The starting design is an 82-residue helical minibinder that lies across cytochrome c from Gammaproteobacteria.

Target: MIRAVFLLGALSISPLAGADDHRAQVNYMIHCQGCHLPDAVGFDGRVPRMKDFAGYFLHSEQGREFLIRVPGVSSASLPDDEIAELINWLLVTYSIAQLPADFSPFTTTEVASLRSRPESDPEATRKIILDRIAADSPALARQMAVVID

Starting design: MDEKKKYSKKHPEEFAKLLADYDEESDKLRDEMLDAYNKHGMAYVMKNLKDEKGEFYQKKAKLNEKFSKRLEELIEKLKAKQ

Co-folded model of the target and the binder:
């Protein structure tokens, strides 16, 4: 009779803030091009354009999808759950102030779906997305103008 | 912001100073939000960002208004030098 005993998930250590953040940080360093936005060619580890900027993409559905569909992310040699972990860590760590108030974290399922549709022209798509966000929100346009060049 | 591109190419140091000042104050806000995230979780941070009386809503609004205004004033100053 095994009534077992199993503490599934009960052993999951969720001081995961440290463990998940560390894995995400290491994956960021190894796969930095996977989180690369087009205007950060030659990403050098300081990431000023992702810093205080990447969260603006979450103000449109197309922008949210773009962050996963860009070739560096969509083609990265990481499983979908680690991509979701990485992008969520990146958004929180570097751009939490630019996130929309209704932001929800990326999920593994969402990442899997978006990776199946890679972005073929990231530079053009980025411009279209940012132009639309700016057209739809004068406040965001004024904010982005401070940092975008 | 066609005017920003025009004047930032001619006066790169003044625009770099504005961006550096922005980065300094933006870093403080981001650190406060990260501290709140670590202590209280994402739902707490987003509630204070959504509510107009929320701590982060007000700090973000002040930061953004200050630097949008400084950018506009810098452009007007440089136009007056012509």
């Amino acid at each position: 009779m095994i009534r077992a005993v199993f503490l599934l998930g009960a052993l999951s250590i969720s001081p995961l803030a440290g463990a998940d953040d560390h894995r995400a940080q290491v994956n960021y360093m190894i796969h930095c091009q996977g989180c690369h936005l087009p205007d950060a060619v030659g990403f050098d580890g300081r990431v000023p354009r992702m810093k205080d900027f990447a969260g603006y993409f979450l103000h449109s559905e197309q922008g949210r999808e773009f962050l996963i569909r860009v070739p560096g992310v969509s083609s990265a040699s990481l499983p979908d759950d680690e991509i979701a972990e990485l992008i969520n860590w990146l958004l929180v760590t570097y751009s939490i102030a630019q996130l929309p108030a209704d932001f929800s974290p990326f999920t593994t399922t969402e990442v899997a779906s978006l990776r199946s549709r890679p972005e073929s022209d990231p530079e053009a798509t980025r411009k279209i997305i940012l132009d639309r966000i700016a057209a739809d929100s004068p406040a965001l346009a004024r904010q982005m103008a401070v940092v975008i060049d | 912001m066609d005017e920003k591109k025009k004047y930032s190419k001619k006066h790169p140091e003044e625009f770099a100073k504005l961006l550096a000042d922005y980065d300094e104050e933006s870093d403080k806000l981001r650190d406060e939000m990260l501290d709140a995230y670590n202590k209280h979780g994402m739902a707490y941070v987003m509630k204070n960002l959504k509510d107009e009386k929320g701590e982060f809503y007000q700090k973000k609004a002040k930061l953004n208004e200050k630097f949008s205004k400084r950018l506009e004033e810098l452009i007007e100053k440089l136009k007056a030098k012509q």

The binder's second helix meets the target's charged Lys51 and Asp52 and, with the third helix, covers the largely nonpolar stretch from Val92 to Ala101. Its first and fourth helices meet the target's C-terminal segment, Arg142 to Ile148. All structures here are predicted, and the binding outcomes are computed from them rather than measured. Mutations always refer to the binder.

Once p.Leu34His and p.Ser68Gln are in the sequence, predicted affinity is far lower. Leu34 originally rests against target Val92, and Ser68 hydrogen-bonds to the backbone of target Arg142. The mutant cannot be placed reliably, and either mutation could be responsible.

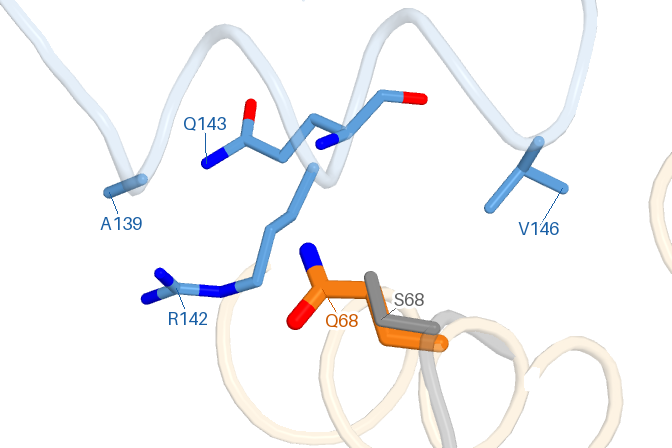
The p.Ser68Gln site, with the old side chain gray, the new one orange, and target Ala139, Arg142, Gln143 and Val146 blue. Throughout, dashed lines are the polar contacts of just the one model drawn; the text follows the consensus of the predictions, so the two can differ.

The pair p.Met42Leu and p.Glu72Asp greatly improves modelled binding and is carried forward. Met42 only grazes target Val92, whereas Leu42 packs against target Phe103; binder Val45 also gains target Ile96, and binder Met1 gains target Ile148. The shorter Asp72 loses the salt bridge to target Arg142. Better nonpolar packing is a plausible cause, although neither mutation is tested alone.

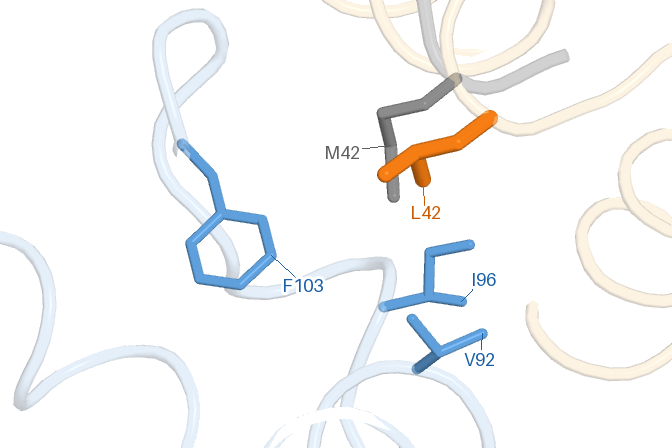
The p.Met42Leu site with target Val92, Ile96 and Phe103.

Computed binding strength for the p.Phe67Tyr mutant is higher than for the best design so far, and the mutation is kept. Both rings lie against target Val146, so the contacts do not explain why the added hydroxyl helps.

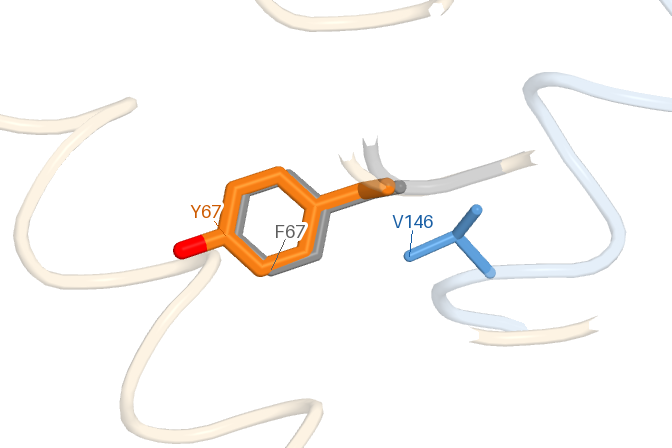
The p.Phe67Tyr site with target Val146.

With p.Lys50Ile, the binder is predicted to hold the target far less tightly. Lys50 touches target Ala101, while the mutant yields no dependable model of the complex. Isoleucine, shorter and branched near the backbone, may lack the reach or suit the helix poorly.

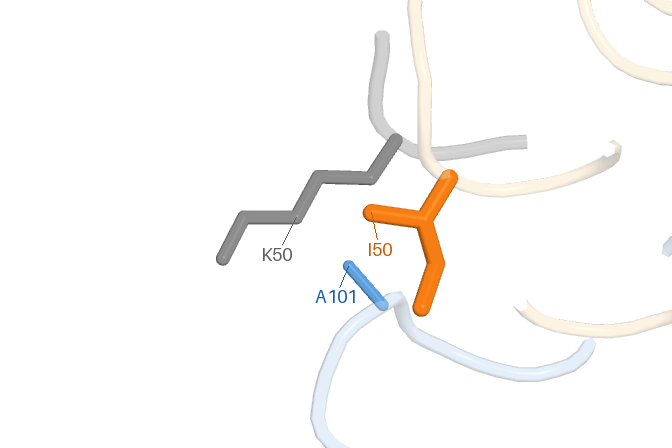
The p.Lys50Ile site with target Ala101.

The p.Glu13Lys mutant is expected to bind about as well as the best design so far, and is not kept. Neither side chain makes a lasting target contact, which probably explains why reversing the charge matters so little.

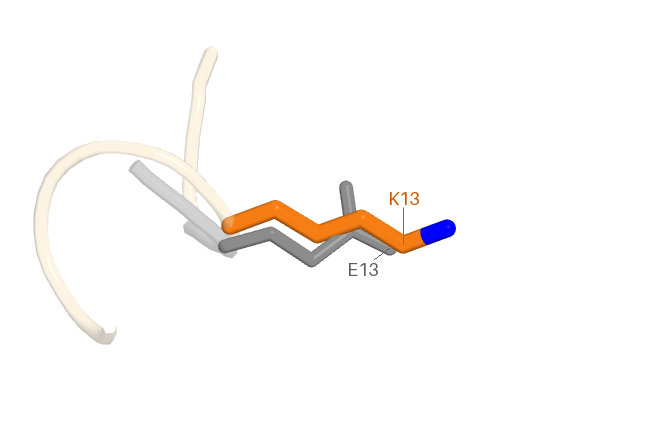
The p.Glu13Lys site, with no target residue near enough to draw.

Once p.Lys50Tyr is in place, predicted affinity rises, making this the best design so far. Tyrosine keeps the contact with target Ala101, adds Pro100 and hydrogen-bonds to the backbone of Leu99. A ring with a polar tip seems well suited to this loop, since aromatic faces pack well against proline. Binder Leu34 and Tyr37 also gain target Ile96, and binder Leu49 replaces Lys60 in packing against target Ala97.

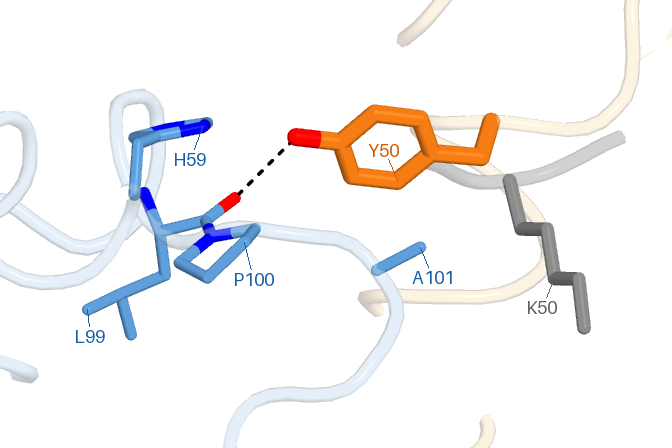
The p.Lys50Tyr site with target His59, Leu99, Pro100 and Ala101.

The mutation p.Lys5Ile leaves modelled binding roughly steady and is not retained. Its contact shifts from target Asp149 to Ile148. Binder Met1 gains packing and binder Asp2 forms a salt bridge with target Lys127, but binder Lys4 loses its hydrogen bond to target Ala145. These changes may offset one another.

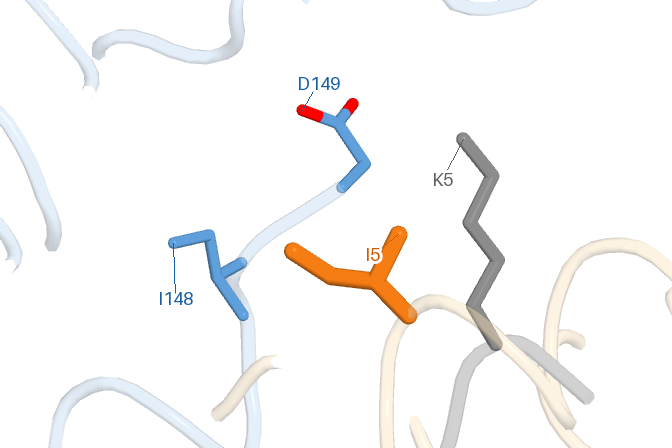
The p.Lys5Ile site with target Ile148 and Asp149.

Computed binding strength for p.Arg30Leu is far below that of the best design so far. Despite lying near the positive target Lys51, Arg30 forms a salt bridge with target Asp52, hydrogen-bonds to the Thr93 backbone and packs against Tyr94. Leucine can make neither polar interaction and merely brushes target Ile96, which binder Leu34 and Tyr37 now lose. The arginine appears to seat this part of the helix.

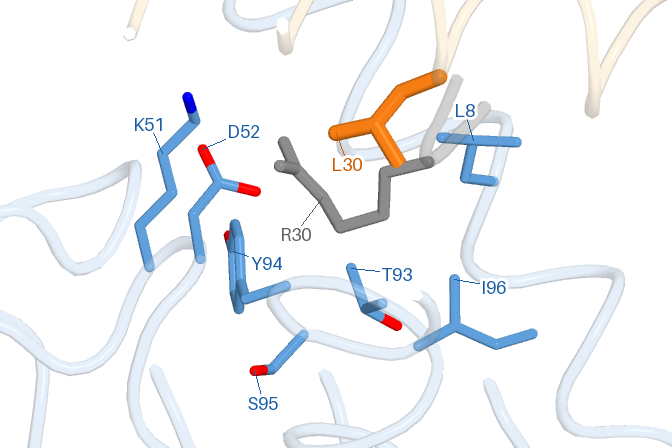
The p.Arg30Leu site with target residues including Lys51, Asp52, Thr93, Tyr94 and Ile96.

With p.Lys4His and p.Lys60Gly, the binder is predicted to bind much less tightly. Both lysines donate hydrogen bonds to the target backbone, Lys4 at target Ala145, Val146 and Ile148, and Lys60 at target Ala97. Histidine is shorter and glycine has no side chain, so either might break these bonds, but the mutant's placement is uncertain.

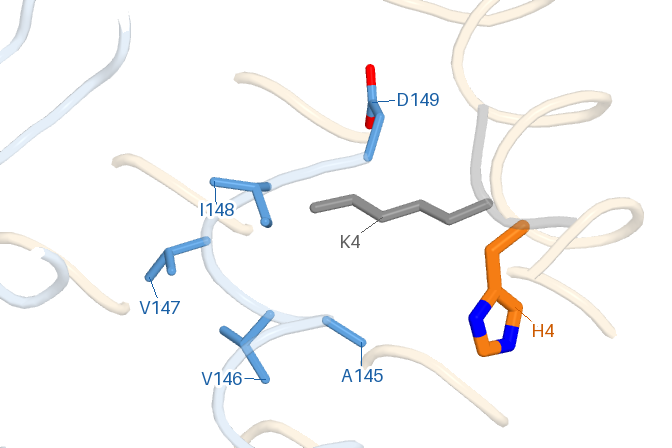
The p.Lys4His site, laid onto the earlier design's pose, with target Ala145 through Asp149.

The mutant carrying p.Met33Phe and p.Lys60Met is expected to bind far less avidly than the best design so far. Flexible Met33 fits against target Ile96 and Ala97, where a rigid ring might crowd, and methionine cannot replace the hydrogen bond from Lys60. No trustworthy complex emerges, and the two effects cannot be separated.

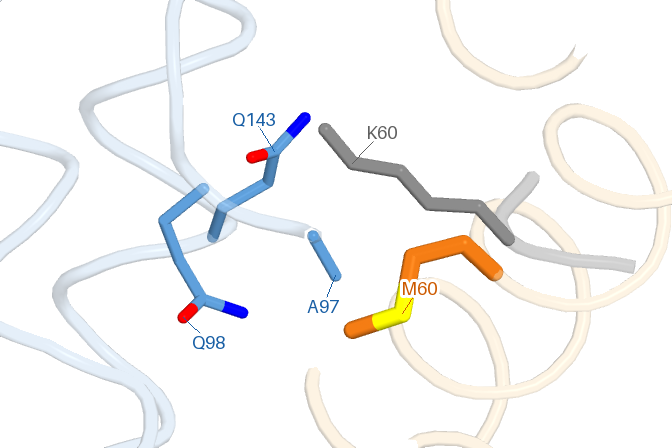
The p.Lys60Met site with target Ala97, Gln98 and Gln143.

Once p.Leu18Phe and p.Tyr50Gln are introduced, predicted affinity falls sharply. Phe18 settles against target Val146, which leucine hardly reaches, but Gln50 retains only target Ala101, losing Pro100 and the Leu99 hydrogen bond. The lost loop contacts are a likely cause, though a cost from Phe18 cannot be excluded.

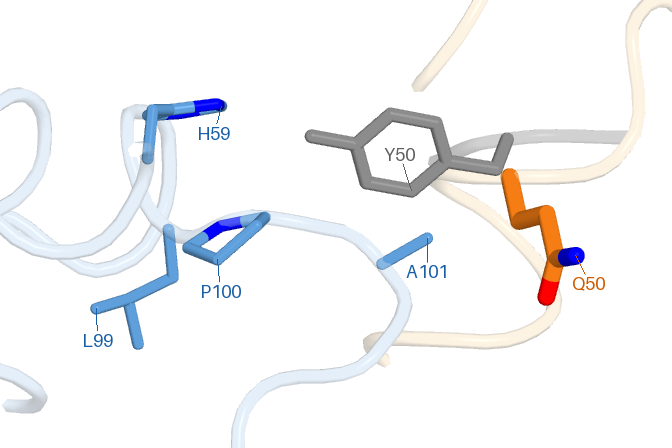
The p.Tyr50Gln site with target His59, Leu99, Pro100 and Ala101.

Modelled binding holds about steady with p.Ser26His, so serine stays. Histidine preserves the hydrogen bond to target Asp52, packs against that residue and adds a bond to target Gln98. Extra polar contacts may bring little because they replace bonds to water.

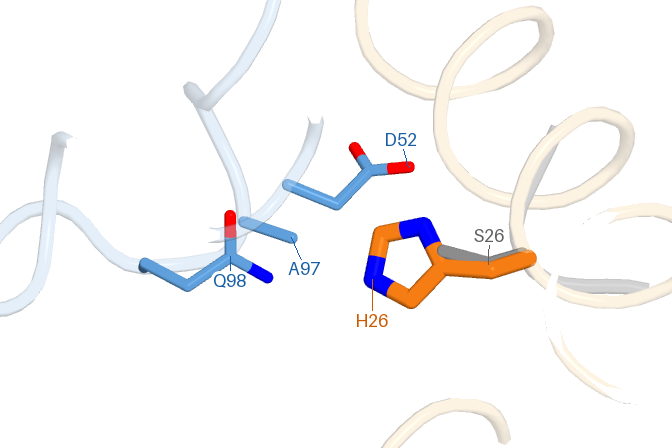
The p.Ser26His site with target Asp52, Ala97 and Gln98.

Computed binding strength with p.Asp27Gln and p.Lys39Glu is lower than for the best design so far. Gln27 gives up the salt bridge to target Lys51, which may outweigh relief from the like charge of target Asp52. Binder position 39 makes no stable contact either way, although its charge reversal could contribute.

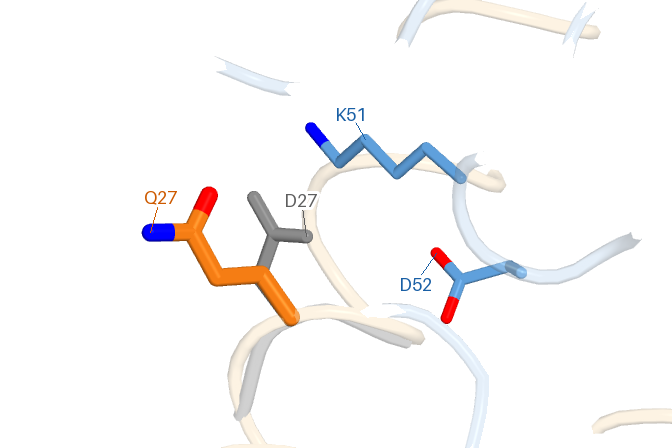
The p.Asp27Gln site with target Lys51 and Asp52.

With p.Leu49Asp, the binder's predicted grip is much weaker. Leu49 lies against target Ala97, and the mutant finds no convincing position on the target. Pressing a carboxylate against this nonpolar patch is probably costly.

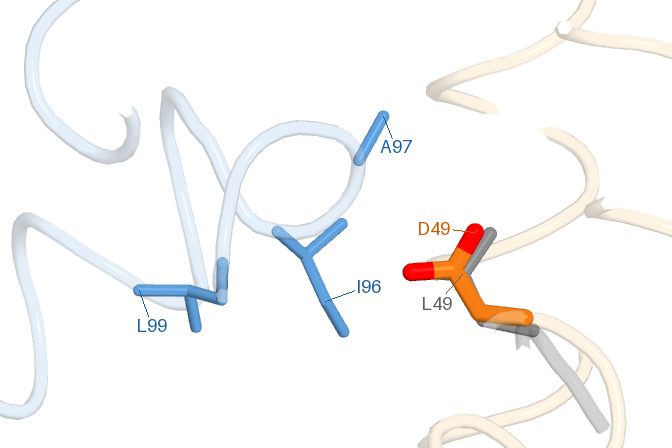
The p.Leu49Asp site with target Ile96, Ala97 and Leu99.

The p.Arg30Glu mutant is expected to bind far less avidly than the best design so far. Its arrangement on the target is unresolved, but it would put a negative charge where arginine pairs with target Asp52. Together with the leucine result, this suggests a need for a long, positive hydrogen-bond donor.

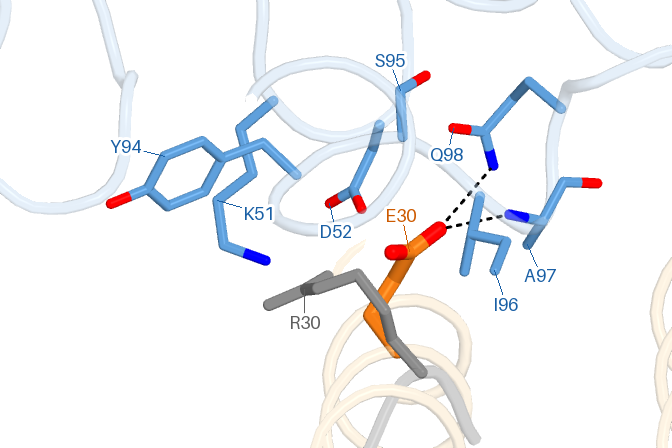
The p.Arg30Glu site with target Lys51, Asp52 and Tyr94 through Gln98.

Once p.Tyr22Leu is in the sequence, predicted affinity is far lower. Tyr22 spans target Val146 and Val147, whereas leucine reaches only Val146. Binder Ser26 also loses its hydrogen bond to target Asp52. Nonpolar character alone seems insufficient here.

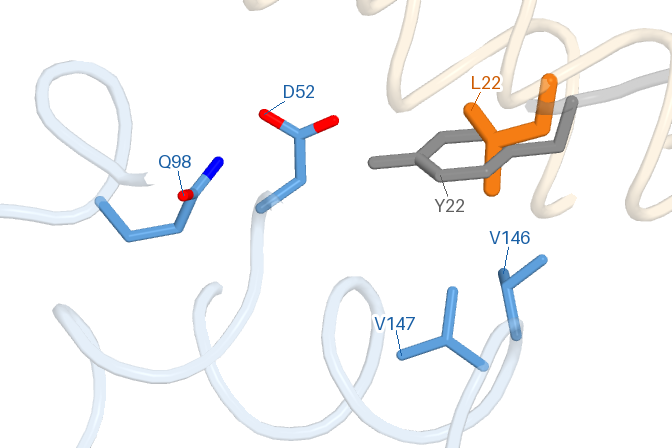
The p.Tyr22Leu site with target Asp52, Gln98, Val146 and Val147.

The mutation p.Tyr22Lys leaves modelled binding about level and is not adopted. Lysine's long chain touches both target valines, and binder Arg30 gains packing against target Lys51. The hydrogen bond from binder Ser26 disappears here too, so reach to target Val147 seems the better explanation for the difference from leucine.

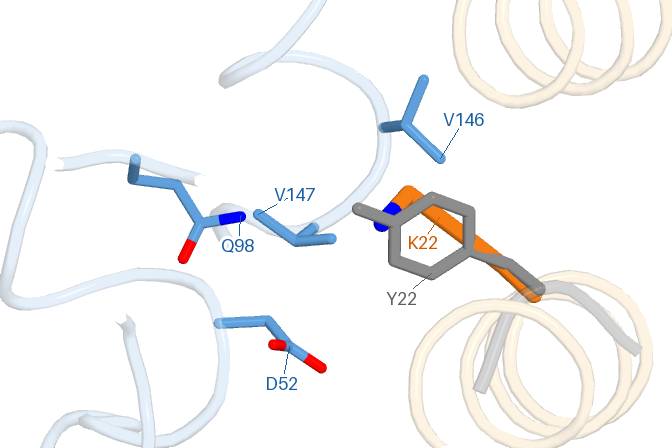
The p.Tyr22Lys site with target Asp52, Gln98, Val146 and Val147.

Computed binding strength for p.Lys4Phe is far lower than for the best design so far, and no reliable binding geometry is found. Lys4 probably caps the exposed carbonyls where the target's last helix ends, and a phenyl ring has no donor to offer them.

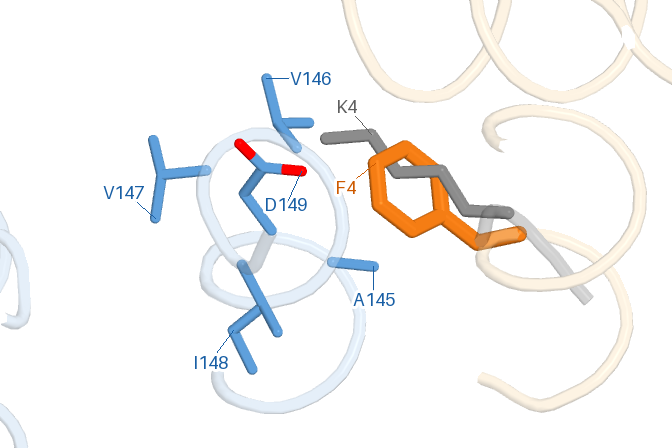
The p.Lys4Phe site with target Ala145 through Asp149.

With p.Tyr50Ser, the binder is predicted to bind far less tightly. Serine still touches target Ala101 but loses Pro100 and the Leu99 hydrogen bond, while binder Leu34 loses target Ile96. A hydroxyl apparently needs the ring's reach and surface to be useful here.

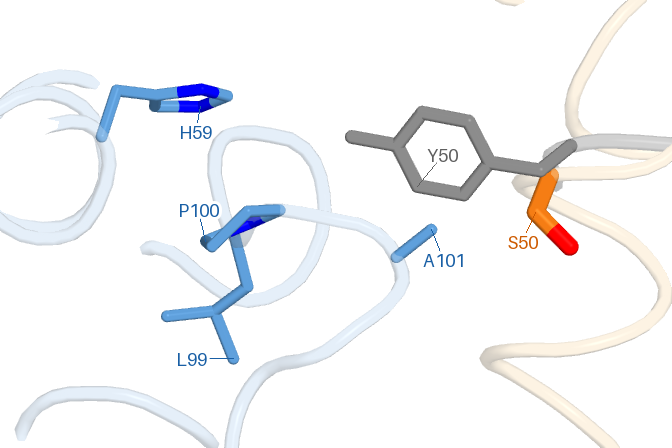
The p.Tyr50Ser site with target His59, Leu99, Pro100 and Ala101.

The best design overall carries p.Met42Leu, p.Lys50Tyr, p.Phe67Tyr and p.Glu72Asp. Its interface is modelled with confidence, and its predicted binding is far better than that of the starting design.

Final design: MDEKKKYSKKHPEEFAKLLADYDEESDKLRDEMLDAYNKHGLAYVMKNLYDEKGEFYQKKAKLNEKYSKRLDELIEKLKAKQ

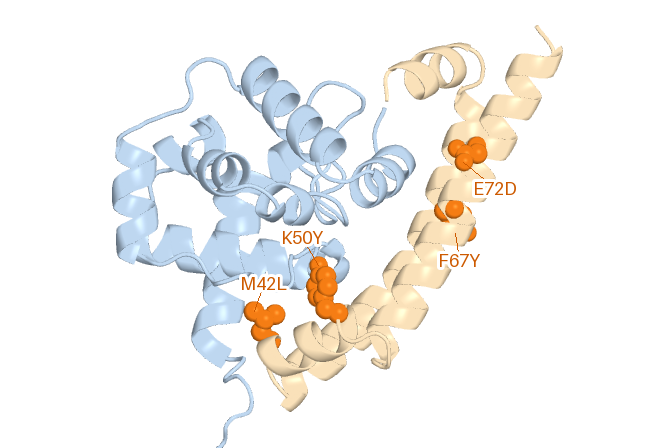
The whole final complex, with the target pale blue, the binder pale orange and side chains that differ from the start as orange spheres.

The predictions favor a binder that covers the target's Val92, Ile96, Ala97 and Phe103 with largely nonpolar side chains, here Met33, Leu34, Tyr37, Leu42, Val45 and Leu49. Beside this patch, they prefer tyrosine at binder position 50 to engage the target's Leu99 to Ala101 loop. At the charged patch, they favor binder Arg30 opposite target Asp52 and, less certainly, binder Asp27 opposite target Lys51. Along the target's C-terminal segment, they favor a binder with lysine at 4 to bond to the backbone, tyrosine at 67, and a side chain at 22 long enough to reach both valines.

The same predictions argue against shorter side chains at binder positions 22 and 50, a negative charge at 30 or 49, and nonpolar replacements for the donors at 4 and 30. Added contacts around binder positions 5 and 26 bring no clear predicted gain.